# Substitutions in a minibinder against cobalt-factor II C(20)-methyltransferase

The target, cobalt-factor II C(20)-methyltransferase from Archaeoglobi: MLYGVGLGPGDRKLITLKAVEIIKAVDEVIVPGTIAYNLIKNIREPRVVEFPMGKSEKVAKGLAAELVERGDEDIAFCCLGDPVFYSTFHHVVDELLRIKPDAEVEVIPGVSSISCALAKAKLFVSSSAFITTQGFHEIDTAIVLKAKRPKEIEEKLKEMGFSKFVLVEKMFMDGEKIYEEIPERASYFSVLIARRQP

The starting minibinder, 84 residues long: MSDEAFDELWEEFRSIALTVDLPDGGALKVAKLRYLSPSDGDEVEGTVVMHAPRSEEDEAINKKGLRQGVDFHLKMHDVLKSPN

Backbone model:
């Protein structure tokens, strides 16, 4: 299994208990650079696989081929922040699933740099937020919290050009469910995720 | 949003945004902005997180990104406000 493990923003006290558990349990730990290496080397010695600017897809391709060859081994790819936000991990996953579509992948969340920046700034999101990086031309992801009428929201977002939808209901609670076919109603504890590109 | 209103919002953002340094040597710009919806006059609030610009080219890209985010947010405000 391939694990994407978020290490948080670079403070050892912000590494999650789950991240430490996975790092200790897997067959090998891989990090994309020396900052991540230094953060976890006292927990477990990782292998550094660097992702130079402009070469991330080439490095990811090589690593994906290695992972297929290793088969049943559990491998943790540990990155700063959270793997779901602008990380090199997604390049590895994309290449791995291209050559082995049934590959098992799990993401272990970490404290994102986005959350840390807001905390340091003492800015509290009370309505909407949008997040971008350089080269961004169009919003490709919308996340709607408390989506109690998710089918209505889906219909409106389709008119705006969104085409892929997932609803997560009661995350980490009894009755947790993930929907790819969006229901008419959902609980208050819901997150609707919409993407423009499948 | 009109080009004039947006240019004023962009200058506000540049003035008030906080810089948060990252471990990799980069930085984030973080701000909370308020602006009026042109469709109903409601005050809309948006929290913005973006990479700090390293050049005039980066700044121009960031300005376009903020415009797209604000326009998208205003469209979402209209969409989610509707009872339909």
């Amino acid at each position: 299994m391939l694990y994407g493990v978020g290490l948080g923003p670079g403070d050892r006290k912000l590494i999650t208990l789950k991240a430490v558990e996975i790092i200790k349990a897997v067959d090998e730990v891989i990090v994309p650079g020396t900052i991540a290496y230094n953060l976890i080397k006292n927990i477990r010695e990782p292998r550094v696989v660097e992702f130079p600017m402009g070469k991330s897809e080439k490095v990811a391709k090589g690593l994906a081929a290695e992972l297929v060859e290793r088969g049943d081994e559990d491998i943790a790819f540990c990155c700063l922040g959270d793997p779901v936000f602008y990380s090199t991990f997604h390049h590895v996953v994309d290449e791995l699933l291209r050559i082995k579509p049934d590959a098992e992948v799990e993401v272990i969340p970490g404290v994102s740099s986005i959350s840390c920046a807001l905390a340091k700034a003492k800015l509290f999101v009370s309505s909407s937020a949008f997040i971008t990086t350089q080269g961004f031309h169009e919003i490709d992801t919308a996340i709607v919290l408390k989506a109690k009428r998710p089918k209505e929201i889906e219909e409106k977002l389709k008119e705006m050009g969104f085409s892929k939808f997932v609803l997560v209901e009661k995350m980490f609670m009894d009755g947790e469910k993930i929907y790819e076919e969006i229901p008419e109603r959902a609980s208050y504890f819901s997150v609707l995720i919409a993407r423009r590109q499948p | 949003m009109s080009d004039e209103a947006f240019d004023e919002l962009w200058e506000e953002f540049r003035s008030i945004a906080l810089t948060v340094d990252l471990p990799d040597g980069g930085a984030l710009k973080v701000a909370k902005l308020r602006y009026l919806s042109p469709s109903d006059g409601d005050e809309v609030e948006g929290t913005v997180v973006m990479h700090a610009p390293r050049s005039e080219e980066d700044e121009a890209i960031n300005k376009k990104g903020l415009r797209q985010g604000v326009d998208f947010h205003l469209k979402m405000h209209d969409v989610l406000k509707s009872p339909n």

The site centred on a target strand, where S128, F130 and T132 paired backbone to backbone with the binder's third strand. On one side, the binder's sheet covered target I114, A117, L118, A121 and L123. On the other, its second helix lay across target F130, I139, I153, L157 and M160. None of these binders was made or assayed, so all structures and outcomes are predictions.

## Trial 1: A31->S and P83->E

Binder A31, in the second strand, only grazed target L123, while P83, at the end of the second helix, brushed target R149 and E152. Replacing both left the score level with the start, which remained the current lead. S31 was as peripheral as the alanine. E83 lay against R149 and hydrogen-bonded to its backbone, perhaps too near solvent to gain much.

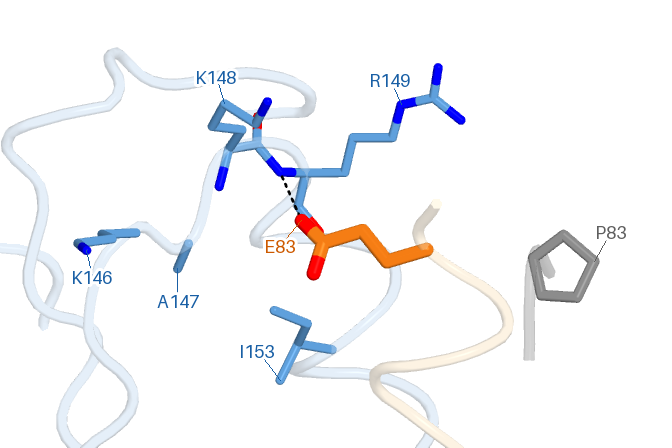
P83->E beside target R149 and I153, with the old side chain gray, the new one orange and target residues blue. Throughout, dashed lines are the polar contacts of just the one model drawn; a bond that most other predictions lack is treated as absent in the text.

## Trial 2: K32->L

The binder's second-strand K32 donated a hydrogen bond to the backbone of target F124. With leucine there, the design scored about the same and was not kept. L32 made only glancing contact with target L123, which suggested that the lysine's bond was dispensable.

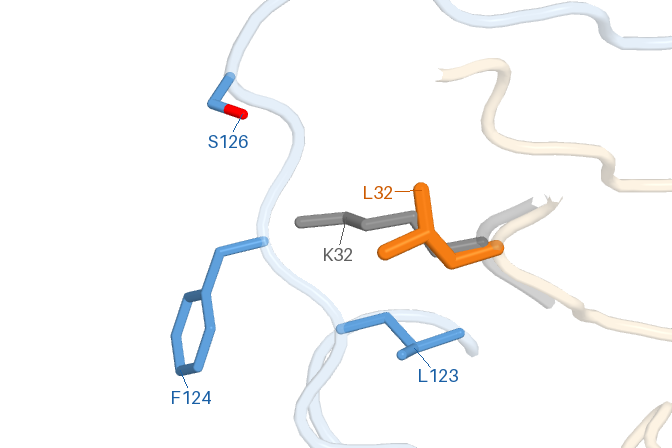
K32->L with target L123, F124 and S126.

## Trial 3: E11->D and P83->R

Binder E11, in the first helix, had no persistent target contact, and P83 skimmed target R149 and E152. The score did not separate this pair from the current lead, which stayed. D11 remained off the interface and R83 rested on target I153, while binder D58 lost contact with target Q134.

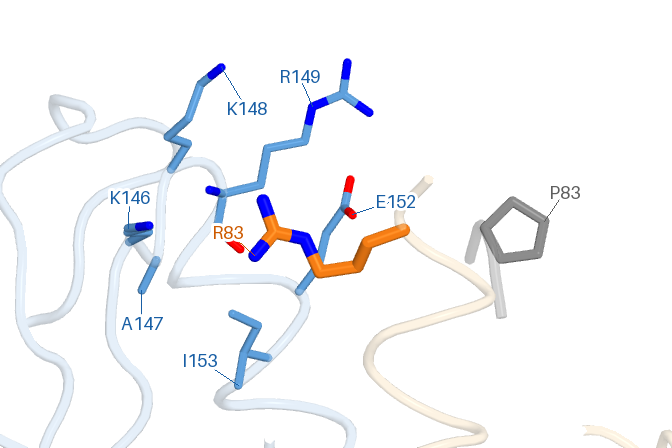
P83->R near target R149, E152 and I153.

## Trial 4: T47->S and V49->W

Both binder residues belonged to the strand pairing, with T47 also packed against target V125 and A129, and V49 against I114 and L118. The variant was far inferior by the score and was discarded. It could not be placed reliably on the target. Tryptophan may have been too large for the valine's space, although removing the threonine methyl could also have contributed.

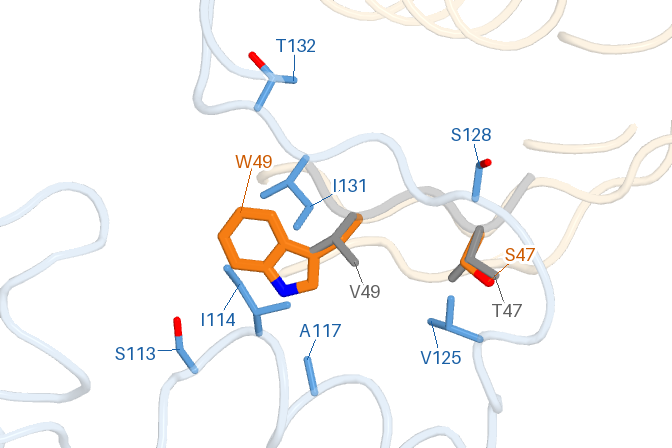
V49->W and T47->S among target I114, V125, I131 and T132.

## Trial 5: P23->N and I61->S

P23, in a binder loop, lightly touched the target's P9 and I35, and second-helix I61 sat against target G135. The result was a tie by the score, leaving the current lead in place. N23 hydrogen-bonded to the backbone of target P9, and S61, still against G135, to that of F136. These bonds may merely have replaced ones to water.

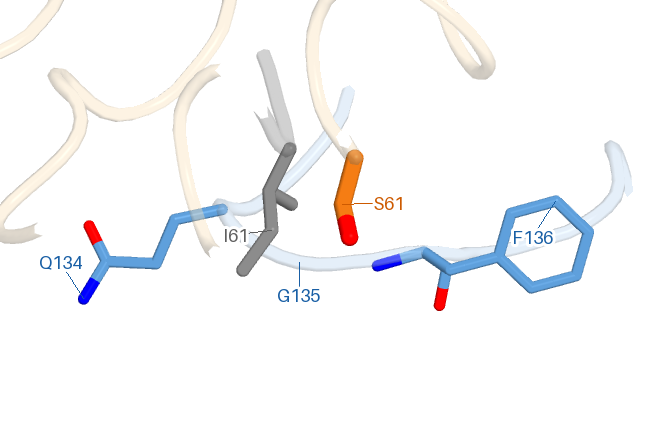
I61->S alongside target Q134, G135 and F136.

## Trial 6: L66->Y

L66, in the binder's second helix, leaned on target F130. Tyrosine made no appreciable difference to the score and was not adopted. It packed against the same ring, apparently doing the leucine's job and little more.

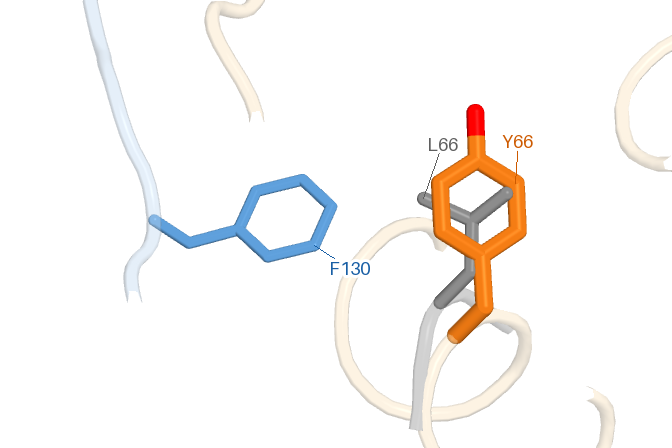
L66->Y next to target F130.

## Trial 7: V30->A and L66->F

The binder's second-strand V30 contacted target A117, L118 and L123, and L66 met F130. By the score, the variant matched the current lead without displacing it. A30 only grazed L123, and F66 scarcely reached F130. Binder V70 now packed against F130, which may have offset some of the lost contact.

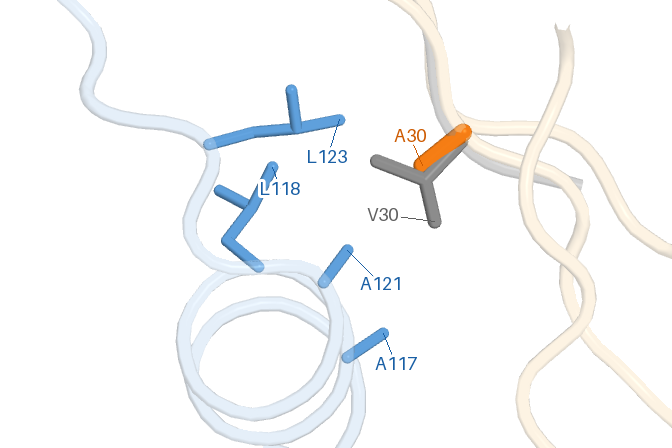
V30->A facing target A117, L118, A121 and L123.

## Trial 8: L66->E and F72->Y

On the binder's second helix, L66 touched target F130 and F72 sat among I139, M160 and F162. This pair proved inferior by the score and was dropped. No dependable binding pose emerged. Both substitutions brought polar groups to hydrophobic surfaces, so the cost of shedding water is a plausible cause, but either could have been responsible.

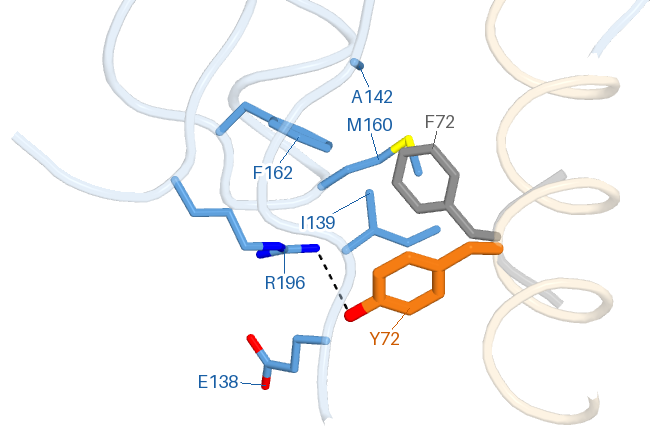
F72->Y amid target I139, A142, M160 and F162.

## Trial 9: K32->E

This substitution reversed the charge of binder K32, the residue bonded to the backbone of target F124. The score was essentially unchanged, and the start remained the current lead. E32 merely brushed target L123 and F124, so the positive charge seemed no more necessary than the bond.

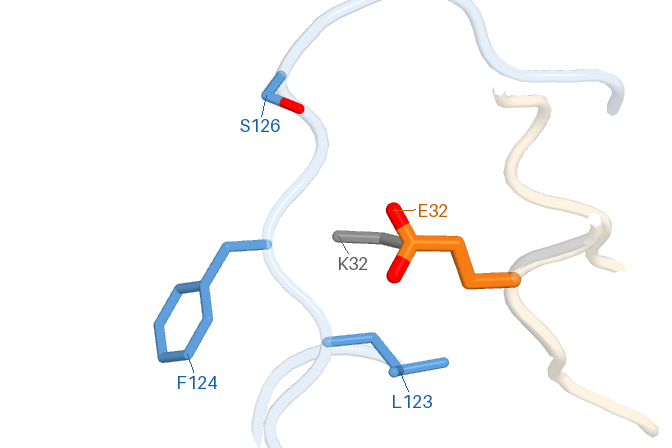
K32->E near target L123, F124 and S126.

## Trial 10: G65->A

G65, in the binder's second helix, made only faint contact with target F136. The alanine variant was superior by the score and became the current lead. Its methyl packed against target F130, T132 and F136. Nearby, binder N62 bonded to target Q134, binder Q68 met F136, and binder F72 reached A142. Alanine probably filled a small gap, and it may also have steadied the helix.

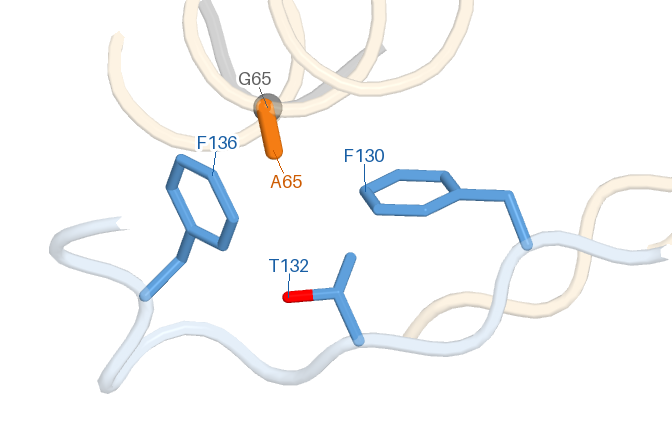
G65->A with target F130, T132 and F136.

## Trial 11: K32->Y

In the current lead, binder K32 still bonded to the backbone of target F124. Tyrosine made the design far inferior by the score, and lysine stayed. Y32 packed against target L123, while across the interface several contacts with Q134 were rearranged or lost. Since leucine and glutamate had been tolerated on the starting design, the bulky ring may have shifted the binder's seating, though the local contacts do not explain so large a drop.

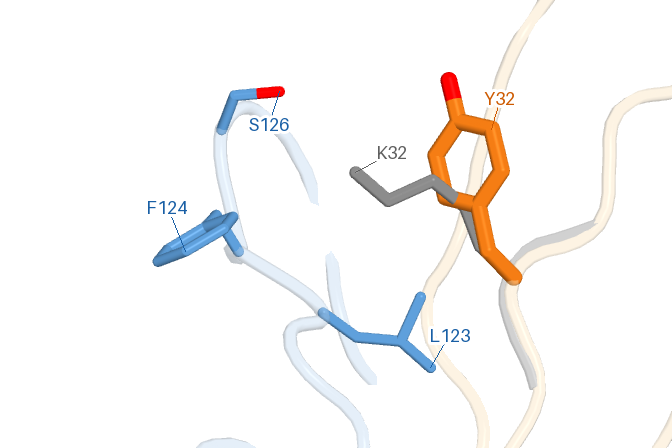
K32->Y beside target L123, F124 and S126.

## Trial 12: T47->L and S82->W

Binder T47 lay against target V125 and A129 within the strand pairing, whereas S82, late in the second helix, had no lasting contact. Far inferior by the score, the variant was set aside. L47 kept those contacts and added target L118 and L123, but binder V49 lost L118. W82 only skimmed target K156. The branched leucine may have crowded V49, but its effect could not be separated from the tryptophan's.

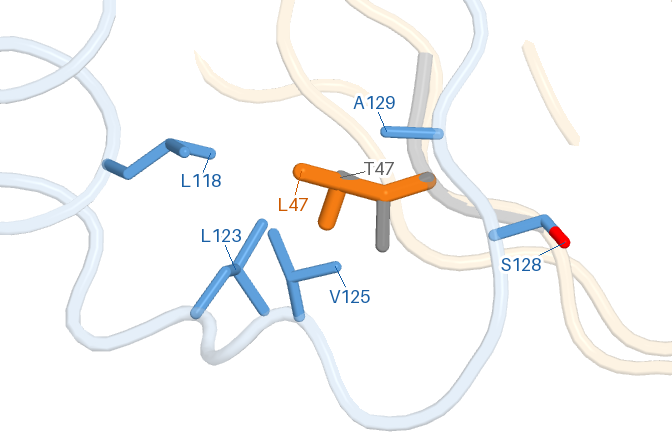
T47->L among target L118, L123, V125 and A129.

## Trial 13: L22->P

L22, in the binder's first strand, just reached target S113. Proline scored on a par with the current lead and was not carried forward. P22 had no steady contact, and binder P23 came away from the target's I35, suggesting that this edge contributed little.

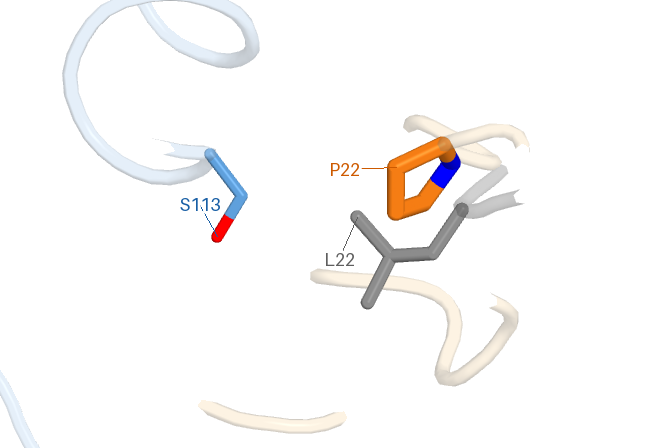
L22->P near target S113.

## Trial 14: G46->L and H51->P

In the binder's third strand, G46 hardly touched target S128, while H51 packed against T133 and made a backbone hydrogen bond to Q134. Together the substitutions were superior by the score, and both joined A65 in the current lead. L46 covered target S128, A129 and F130, and P51 lay along T132, T133 and Q134. Binder I61 and K64 also met target F136, although several contacts with Q134 disappeared. Added nonpolar packing probably outweighed the lost bonds, but neither substitution was tried alone.

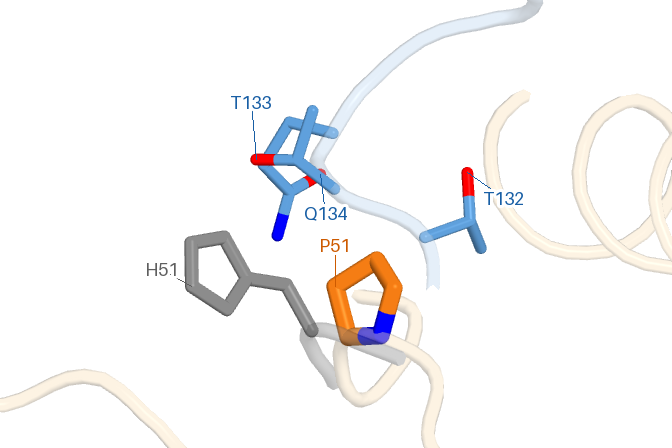
H51->P alongside target T132, T133 and Q134.

## Trial 15: T47->F

Binder T47 still contacted target V125 and A129 and paired with S128 and F130. Phenylalanine was neither superior nor inferior by the score, so threonine remained. F47 preserved those interactions and added target L123 and F124, while the hydrogen bonds from binder K32 to F124 and from binder E45 to S126 were lost. Gains and losses may have cancelled, and size alone was evidently no obstacle here.

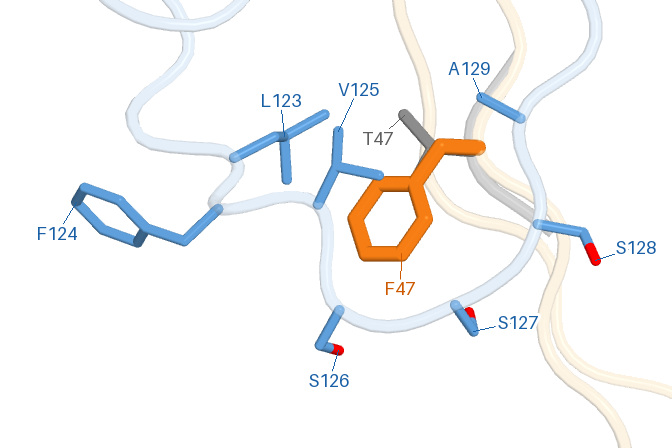
T47->F with target L123, F124, V125 and A129.

## Trial 16: G69->E

G69, in the binder's second helix, faced target F130 and I139 with minimal contact. Glutamate there was far inferior by the score and was not retained. E69 pressed against F130, binder Q68 lost its hold on target E138 and I139, and binder F72 left A142. A long, charged side chain in this tight hydrophobic space probably disturbed the seating of the helix.

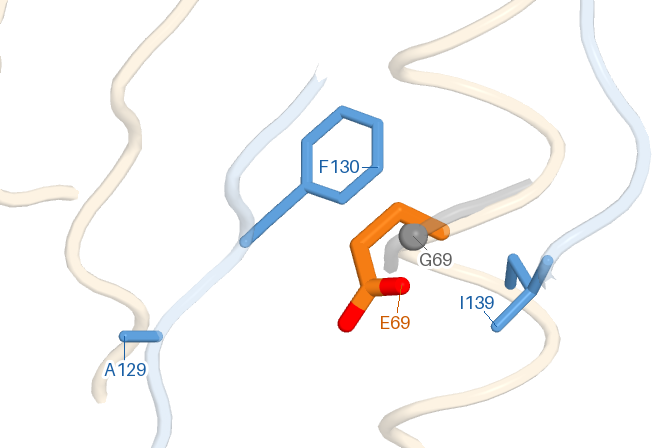
G69->E facing target A129, F130 and I139.

## Trial 17: P83->L

In the current lead, binder P83 had no consistent contact with the target. Leucine was superior by the score and was carried forward. L83 packed against target R149, E152 and I153 and bonded to R149 through its own backbone, while binder F72 gained target L157. Leucine likely extended the helix's hydrophobic face. Glutamate and arginine had brought no gain, hinting that removing proline was not enough, although both came with other substitutions on an earlier design.

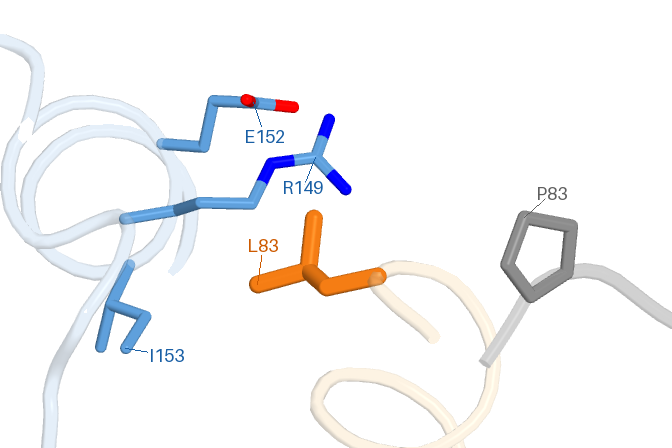
P83->L beside target R149, E152 and I153, with the old binder laid onto the new pose.

## Trial 18: V48->L

V48, in the binder's third strand, was in marginal contact with target F130. The score stayed about where it was, and valine was kept. L48 did pack against the ring, but binder L46 and A65 already covered it, perhaps leaving little more to bury.

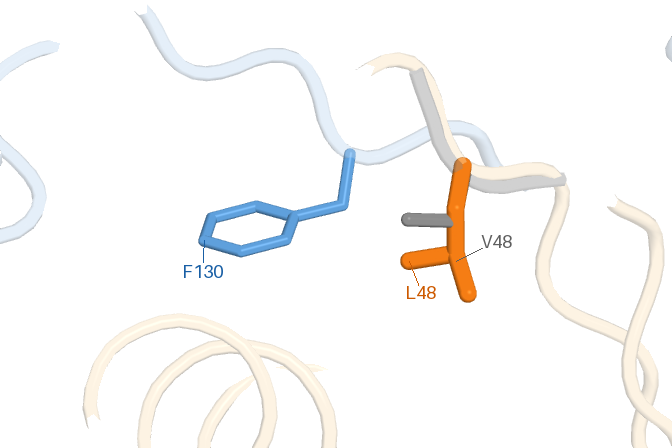
V48->L next to target F130.

## The final design and what this target wants

The best design came from trial 17 and carried G46->L, H51->P, G65->A and P83->L. It was far superior to the start by the score, and its interface was predicted with confidence.

Its sequence: MSDEAFDELWEEFRSIALTVDLPDGGALKVAKLRYLSPSDGDEVELTVVMPAPRSEEDEAINKKALRQGVDFHLKMHDVLKSLN

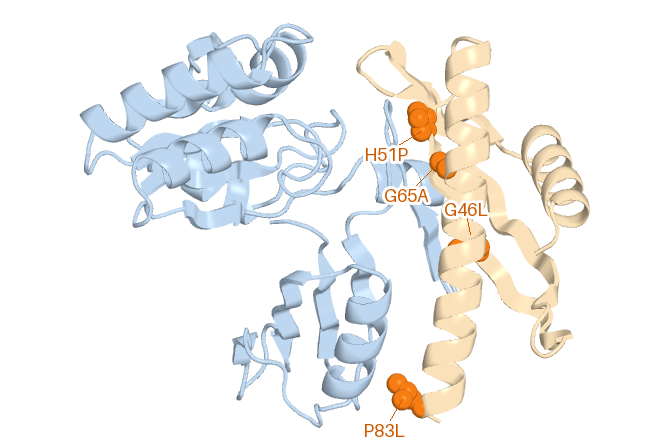
The final complex, with the target pale blue, the binder pale orange and side chains that differ from the start as orange spheres.

The predictions favored a binder strand paired through positions 47 and 49 with target S128, F130 and T132, flanked by hydrophobic packing. Threonine or phenylalanine served at 47, with valine retained at 49, and leucine at 46 and proline at 51 were favored as a pair. On the binder's second helix, they favored small residues facing target F130, namely alanine at 65 and glycine at 69. Further along, binder F72, M76, L80 and the added L83 formed a nonpolar ridge running from target I139 and M160 to I153 and R149.

The predictions disfavored glutamate at binder position 69 and tyrosine at 32, although 32 accepted leucine or glutamate. They also disfavored T47->S with V49->W, T47->L with S82->W, and L66->E with F72->Y, without singling out a member of any pair. Extra polar contacts at the rim made little difference. The predicted gains came with nonpolar side chains sized to fit target surface that the binder had left poorly covered.